# Side-chain changes in a minibinder against the SseB N-terminal domain

The binder covered a broad surface of its target, a bacterial SseB protein N-terminal domain-containing protein. That surface included an exposed strand edge, nonpolar patches on strands and helices, and several acidic loops. All structures and binding changes described here came from computational prediction, and none was measured experimentally.

Target sequence: MDMDATTPRTDVERLLLEMLQGQVDPESFARRLVDVEVFMPVKDEKYQIAGFQLSTKAQPLVVEDEEGNRVLITFSSPDRAKDFVAEYPGFGGGLLTEMSWILRRMGENMGLSINPGAELGYDFDADMVAMLASVLPEENQ

Starting binder, 79 residues: EKVRKYAWEPEKSRLSAEELIEATIEWFEEMQPAAVEEQRRRQRERREEGEAGVAEVLRRFGEALERMFREGRRRRRIR

Predicted complex (target, then binder):
Amino acid sequence: MDMDATTPRTDVERLLLEMLQGQVDPESFARRLVDVEVFMPVKDEKYQIAGFQLSTKAQPLVVEDEEGNRVLITFSSPDRAKDFVAEYPGFGGGLLTEMSWILRRMGENMGLSINPGAELGYDFDADMVAMLASVLPEENQ
Amino acid sequence: EKVRKYAWEPEKSRLSAEELIEATIEWFEEMQPAAVEEQRRRQRERREEGEAGVAEVLRRFGEALERMFREGRRRRRIR
Repeated sequence: MDMDATTPRTDVERLLLEMLQGQVDPESFARRLVDVEVFMPVKDEKYQIAGFQLSTKAQPLVVEDEEGNRVLITFSSPDRAKDFVAEYPGFGGGLLTEMSWILRRMGENMGLSINPGAELGYDFDADMVAMLASVLPEENQ
Repeated sequence: EKVRKYAWEPEKSRLSAEELIEATIEWFEEMQPAAVEEQRRRQRERREEGEAGVAEVLRRFGEALERMFREGRRRRRIR
């Protein structure tokens, strides 16, 4: 048992631990989750002209699970992401943002993973993503 | 909502924070325009239904979490 793997270091990791230990009800979990900060790896590359120029593009890290479902990859911090993204060329950084920013933009046909493969992580399928996104306020003051 | 760029090696990063944020937004919009528009429509419907609509969605979210616990907490294999 790796004690470092279950020691939370960020707000989202603490919230995930509470959920995994049954210490927060699901509705409270959802309301708190949308406001946590996460790191979303993004590939930014310039493509060489091969007949005509392709502009610089940004590509969040999206992978397929064992069932072929697309999953957007996030982490609780850049430190948690570093070893994972090393297997994916072109991911030298990304965006730090609130979950709500991602949820408003990712659509309803992808899942979302926080800290894939880690003890303090969770994978939300597309239906759960849609439920979280549907309760977001449109403007905050 | 606050969005900021992070890079492990800032001197090798090719896009400014603004460029990266804008390009990422464009990616979401280009890849899933119909899905994003449907999501916005559902959000408006929930707000128009008021407190009852939000509560119902959160109840369904809780049921989804419980279902996953009952089926065993299998973490997805990602490749």

In the starting design, a short binder strand paired with target G94 and L96. The binder's first helix lay against target L95 and W101, its second ran past E108 and S134, and its third covered a patch around F29, M128 and M131. Its tail followed target residues 63 to 66. Each variant was built on, and compared with, the current lead, initially the starting design.

## 1. K to L at position 5

Binder K5, in the short strand, only grazed target G94 and L95. Computed binding stayed about level with leucine, and the change was not kept. L5 was just as peripheral, so its nonpolar side chain probably found little to bury.

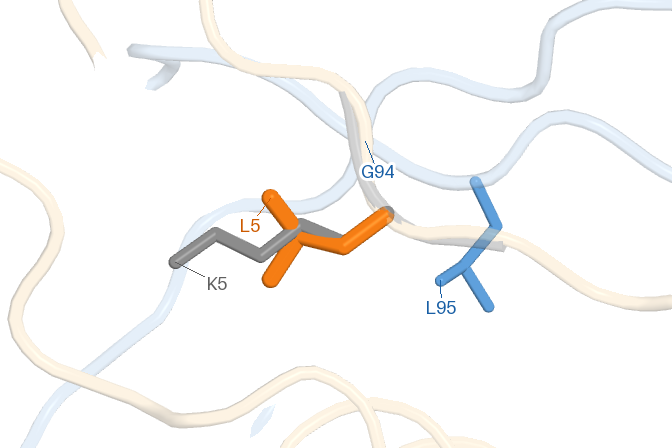
K to L at position 5 beside target G94 and L95, with the old side chain gray, the new one orange and target residues blue. Only one of the repeated predictions is pictured each time, with dashes for its possible hydrogen bonds; a bond that most other predictions lack is treated as absent in the text.

## 2. F to V at position 61

From the third helix, binder F61 rested against target F29, A30, F124, M128, M131 and L132. Valine left the modelled interaction about as strong and was not adopted. V61 reached only M131 and L132, but binder L65 gained contact with target F124 and a backbone hydrogen bond to Y122, which may have compensated.

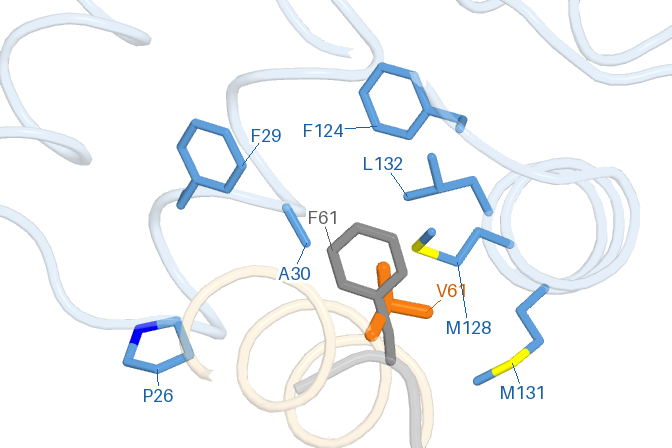
F to V at position 61 among target F29, A30, F124, M128, M131 and L132.

## 3. I to H at position 78

In the binder's tail, I78 lay against target V63 and I73. Histidine was predicted to make little difference, so isoleucine stayed. H78 had no stable partner, and binder R76 lost its salt bridge to target D65. New hydrogen bonds to target G92 and D44 elsewhere possibly offset these losses.

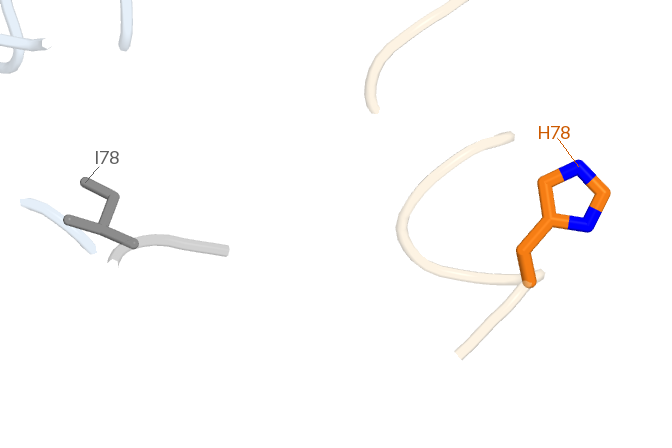
I to H at position 78, with the old binder laid onto the new pose and no target residue close enough to draw.

## 4. R to L at position 60

Binder R60, in the third helix, brushed target M131. Expected affinity hardly moved, and the current lead stood. L60 settled against the methionine, a reasonable nonpolar pairing, while binder L58 lost contact with target R31.

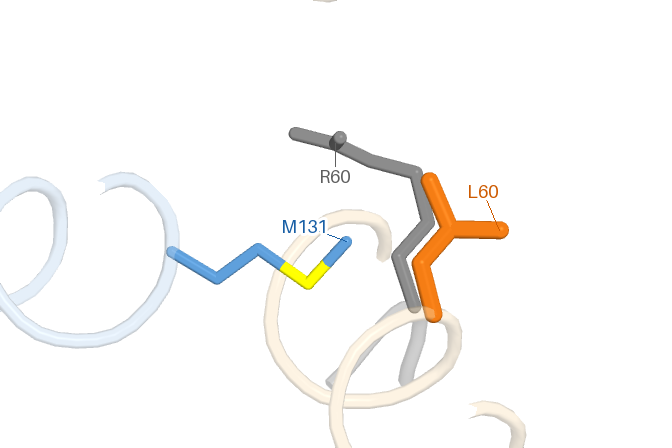
R to L at position 60 beside target M131.

## 5. R to L at position 59

The neighbouring binder residue, R59, had only marginal contact with target E27. This leucine also left computed binding much the same and was dropped. L59 made no lasting contact, suggesting that the position contributed little to the interface.

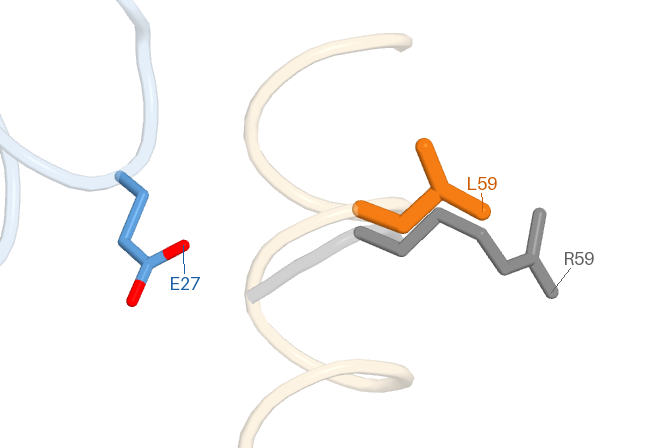
R to L at position 59 near target E27.

## 6. A to G at position 34 and R to H at position 74

Binder A34 and R74 both sat in loops, neither in steady contact with the target. With the two changes the modelled interaction got stronger, and this variant became the current lead. G34 remained unengaged, whereas H74 lay against target Y122 and formed a backbone hydrogen bond with D123. Binder E9 also gained a hydrogen bond to target G92, as did binder S13 and R14 to target D44. Better anchoring of the tail was a plausible reason, but neither change was tested alone.

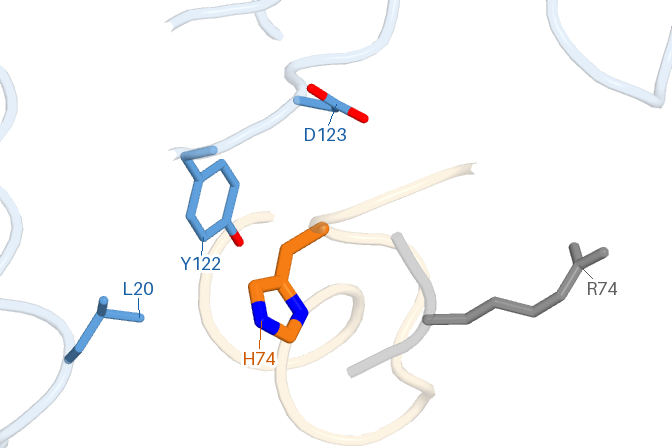
R to H at position 74 near target L20, Y122 and D123, with the old binder laid onto the new pose.

## 7. F to W at position 69

Binder F69, late in the third helix, touched target L20. Tryptophan brought no clear shift in predicted binding and was not retained. W69 met the same leucine, so the larger ring apparently added little useful contact.

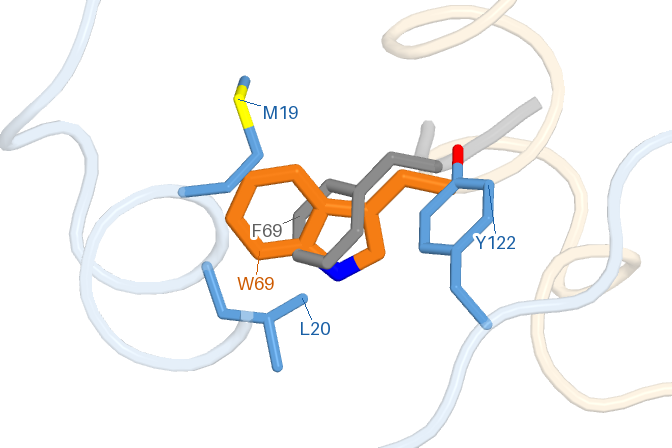
F to W at position 69 beside target M19, L20 and Y122.

## 8. K to S at position 12

The binder loop residue K12 skimmed target D44, G90, F91 and G92. Computed binding held steady with serine, leaving the current lead in place. S12 hydrogen-bonded to the backbone of target G92, but binder E9 lost its own bond there, perhaps an even trade.

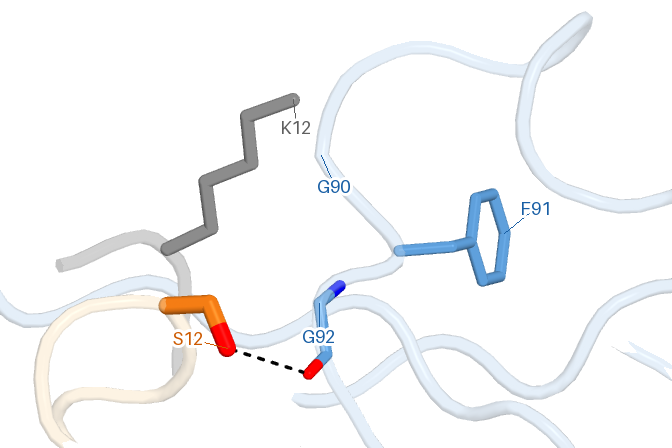
K to S at position 12 beside target G90, F91 and G92.

## 9. S to Q at position 13

In the same loop, binder S13 hydrogen-bonded to target D44. Glutamine was expected to leave affinity about unchanged and was set aside. Q13 only grazed target D44 and G92, and binder E9 and R14 lost their backbone bonds to the target. This small network thus seemed dispensable, although contacts gained elsewhere may have masked a cost.

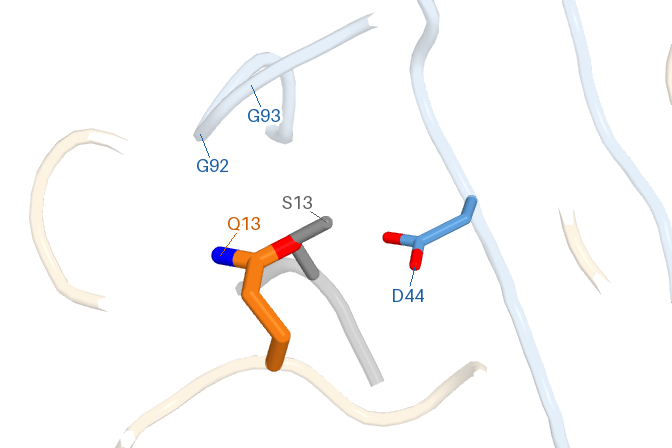
S to Q at position 13 near target D44, G92 and G93.

## 10. F to K at position 61

Binder F61 still occupied the nonpolar patch around target F29, F124 and M128. With lysine, computed binding went down, so phenylalanine stayed. K61 kept only target M131, and binder V57 lost its contact with that residue. Since the smaller valine had been tolerated, the likely cost was placing a charge among nonpolar side chains, more than losing the ring.

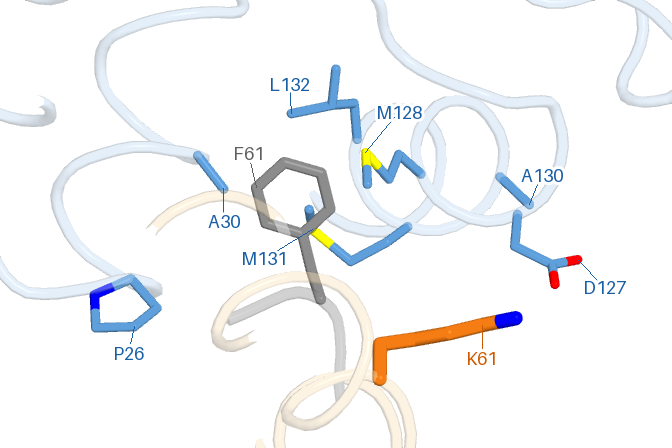
F to K at position 61 among target P26, A30, M128, M131 and L132.

## 11. R to I at position 4 and A to E at position 23

Binder R4, in the strand, formed a salt bridge with target E37 and lay along L96, while binder A23, in the first helix, touched target A58. The pair made no appreciable difference to the modelled interaction and was not kept. I4 retained only the backbone hydrogen bond to L96, a bond that needs no particular side chain. E23 met target K57 and hydrogen-bonded to the A58 backbone, so opposing effects may have cancelled.

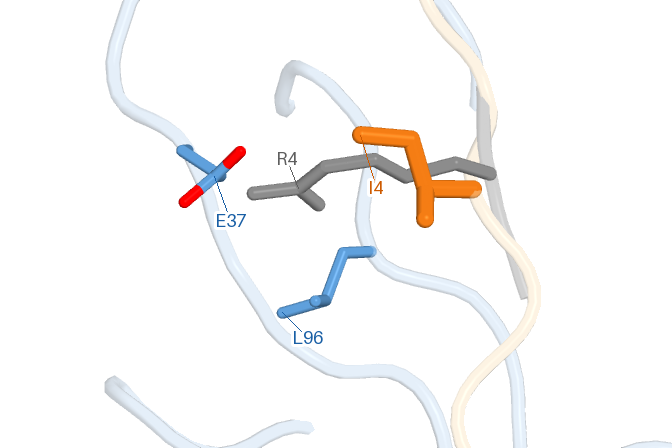
R to I at position 4 beside target E37 and L96.

## 12. Q to N at position 32

Binder Q32, in the loop after the first helix, rested on target G107. Asparagine was predicted to boost binding and was carried forward in the current lead. N32 contacted target M106 and G107 and hydrogen-bonded to the backbones of R105 and M106. Being one carbon shorter, it probably held its amide at a better distance from the target's main chain.

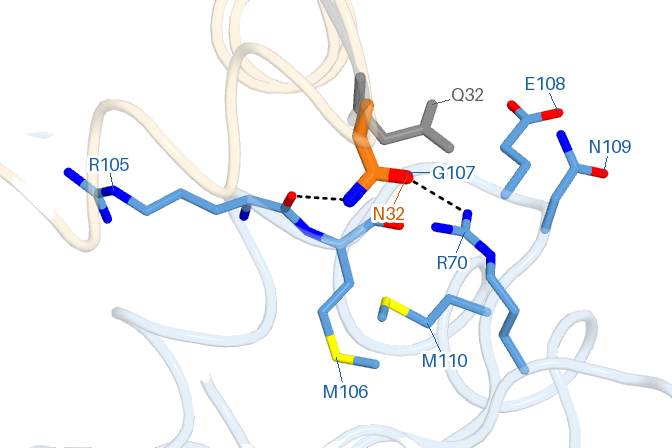
Q to N at position 32 near target R105, M106, G107 and their neighbours.

## 13. F to I at position 69

The ring of binder F69 still leaned on target L20. Expected affinity was similar with isoleucine, and the current lead was unchanged. I69 touched target Y122 instead, apparently exchanging one modest nonpolar contact for another.

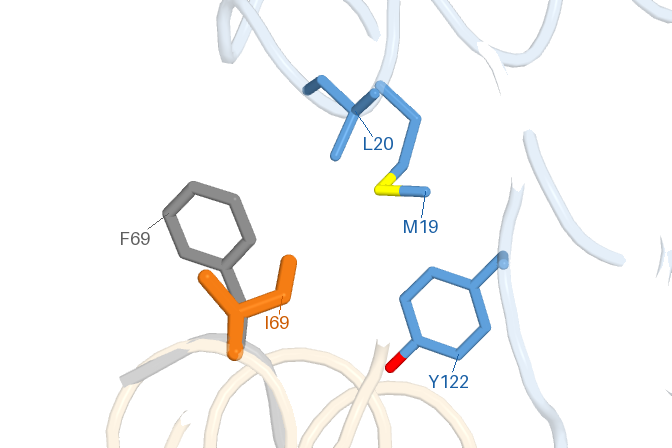
F to I at position 69 beside target M19, L20 and Y122.

## 14. Q to N at position 39

From the second helix, binder Q39 touched target R104 and A133 and hydrogen-bonded to the S134 backbone. Computed binding went up with asparagine, making this variant the current lead. N39 bonded instead to the backbones of target R104 and M106, while binder N32 gave up its M106 bond and binder M31 gained contact with target M110. The shorter amide seemed to fit this stretch of backbone better.

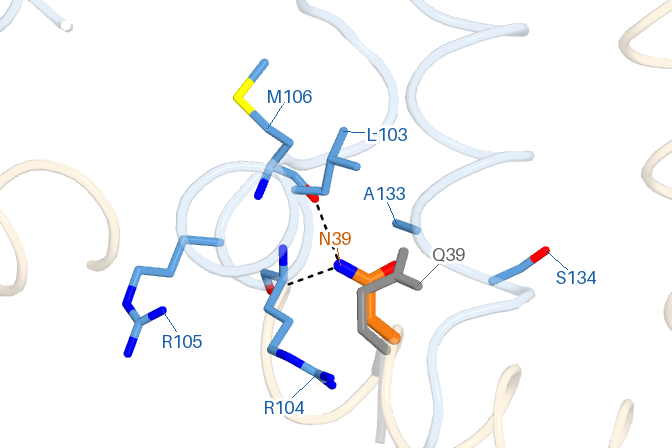
Q to N at position 39 among target R104, M106, A133 and S134.

## 15. R to E at position 40

Binder R40, also in the second helix, made glancing contact with target E138. Reversing the charge neither boosted nor diminished predicted binding noticeably, and arginine remained. E40 had no steady partner, so it was probably too far from E138 for repulsion to matter.

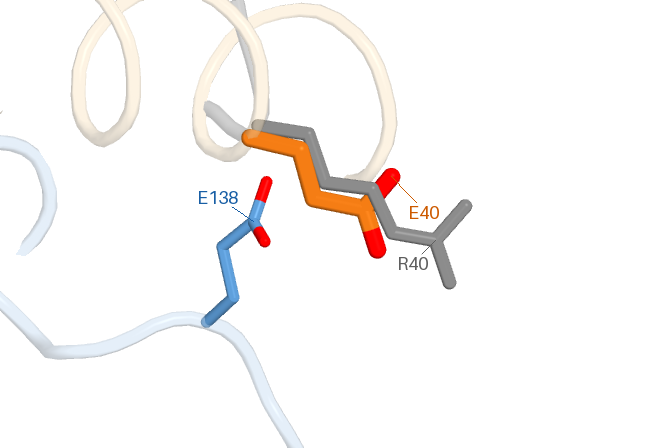
R to E at position 40 near target E138.

## 16. E to Q at position 1 and K to R at position 12

Binder E1 hydrogen-bonded to target S100 and formed a salt bridge with R104, but sat near the like-charged E98 and E139. Binder K12 lay loosely by target D44 and residues 90 to 92. The modelled interaction kept roughly its strength, and neither change was adopted. Q1 touched target W101, while R12 stayed as loose as the lysine. Relief from repulsion may have balanced the lost polar bonds.

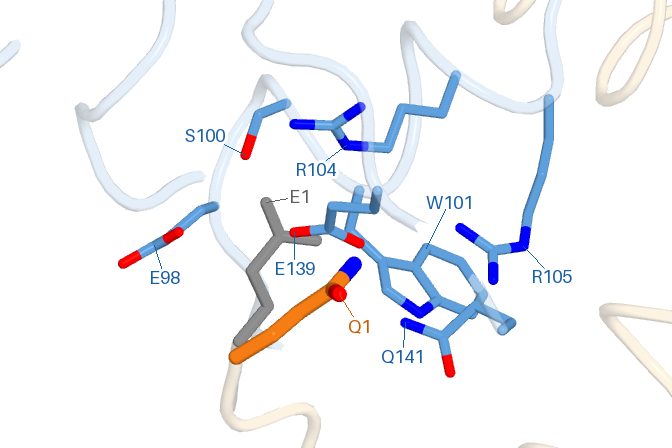
E to Q at position 1 near target E98, S100, W101, R104 and E139.

## 17. Y to F at position 6 and H to W at position 74

Binder Y6, in the strand, nestled against target F39, P78 and L96 and paired with the G94 backbone. Binder H74 engaged target Y122 and D123. Computed binding was little altered, so the current lead stood. F6 preserved the tyrosine's contacts, suggesting that the hydroxyl was unnecessary. W74 touched D123 without the backbone bond, and binder F69 picked up target Y122.

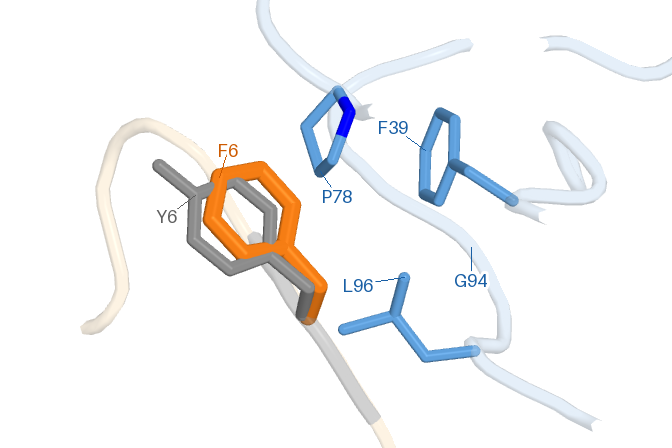
Y to F at position 6 among target F39, P78, G94 and L96.

## 18. G to Y at position 62

Binder G62, in the third helix, scarcely reached target P26. Tyrosine was expected neither to enhance nor to reduce affinity much, and was left out. Y62 covered the proline, but binder L65 lost contact with it, which may explain the lack of gain.

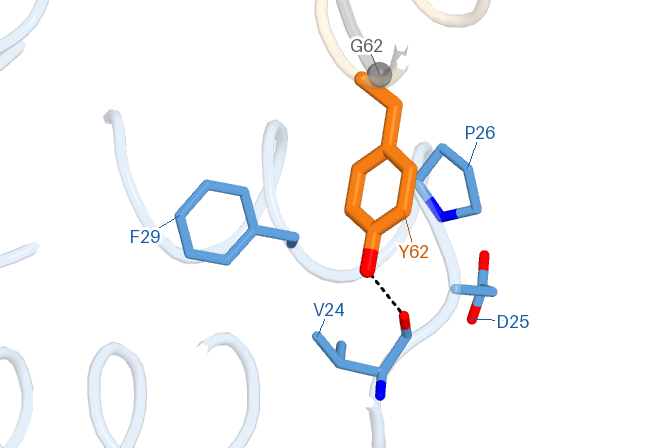
G to Y at position 62 beside target V24, D25, P26 and F29.

## The best design and what the predictions favored

Variant 14 was the best overall, with far stronger predicted binding than the start. It carried Q to N at positions 32 and 39, A to G at position 34, and R to H at position 74.

Final sequence: EKVRKYAWEPEKSRLSAEELIEATIEWFEEMNPGAVEENRRRQRERREEGEAGVAEVLRRFGEALERMFREGRHRRRIR

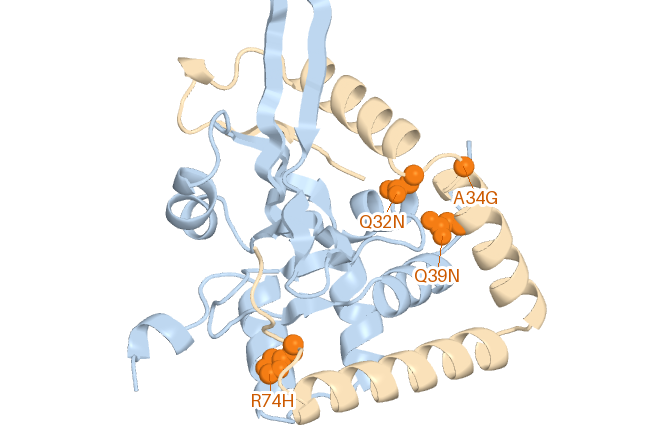
The final complex, with the target pale blue, the binder pale orange and side chains that differ from the start as orange spheres.

The predictions favored a broad nonpolar interface supported by hydrogen bonds to the target's backbone. Aromatic binder residues Y6 and W8 covered target F39 and P78, while binder L20, W27 and F28 lay across the target's strands. Binder V57, L58, F61 and L65 covered the helical patch around target F29, M128, M131 and V135. Several of these positions were never varied, so their importance was inferred from contacts alone.

The clearest preference was for asparagine over glutamine at binder positions 32 and 39, facing the backbone of target R104 to M106. Glycine at binder position 34 and histidine at 74 were favored as a pair. Position 61 suited a nonpolar side chain, either phenylalanine or valine, and lysine there was the change to avoid. Extra bulk at 62 or 69, leucine at 5, 59 or 60, and charge reversal at 40 offered no predicted advantage.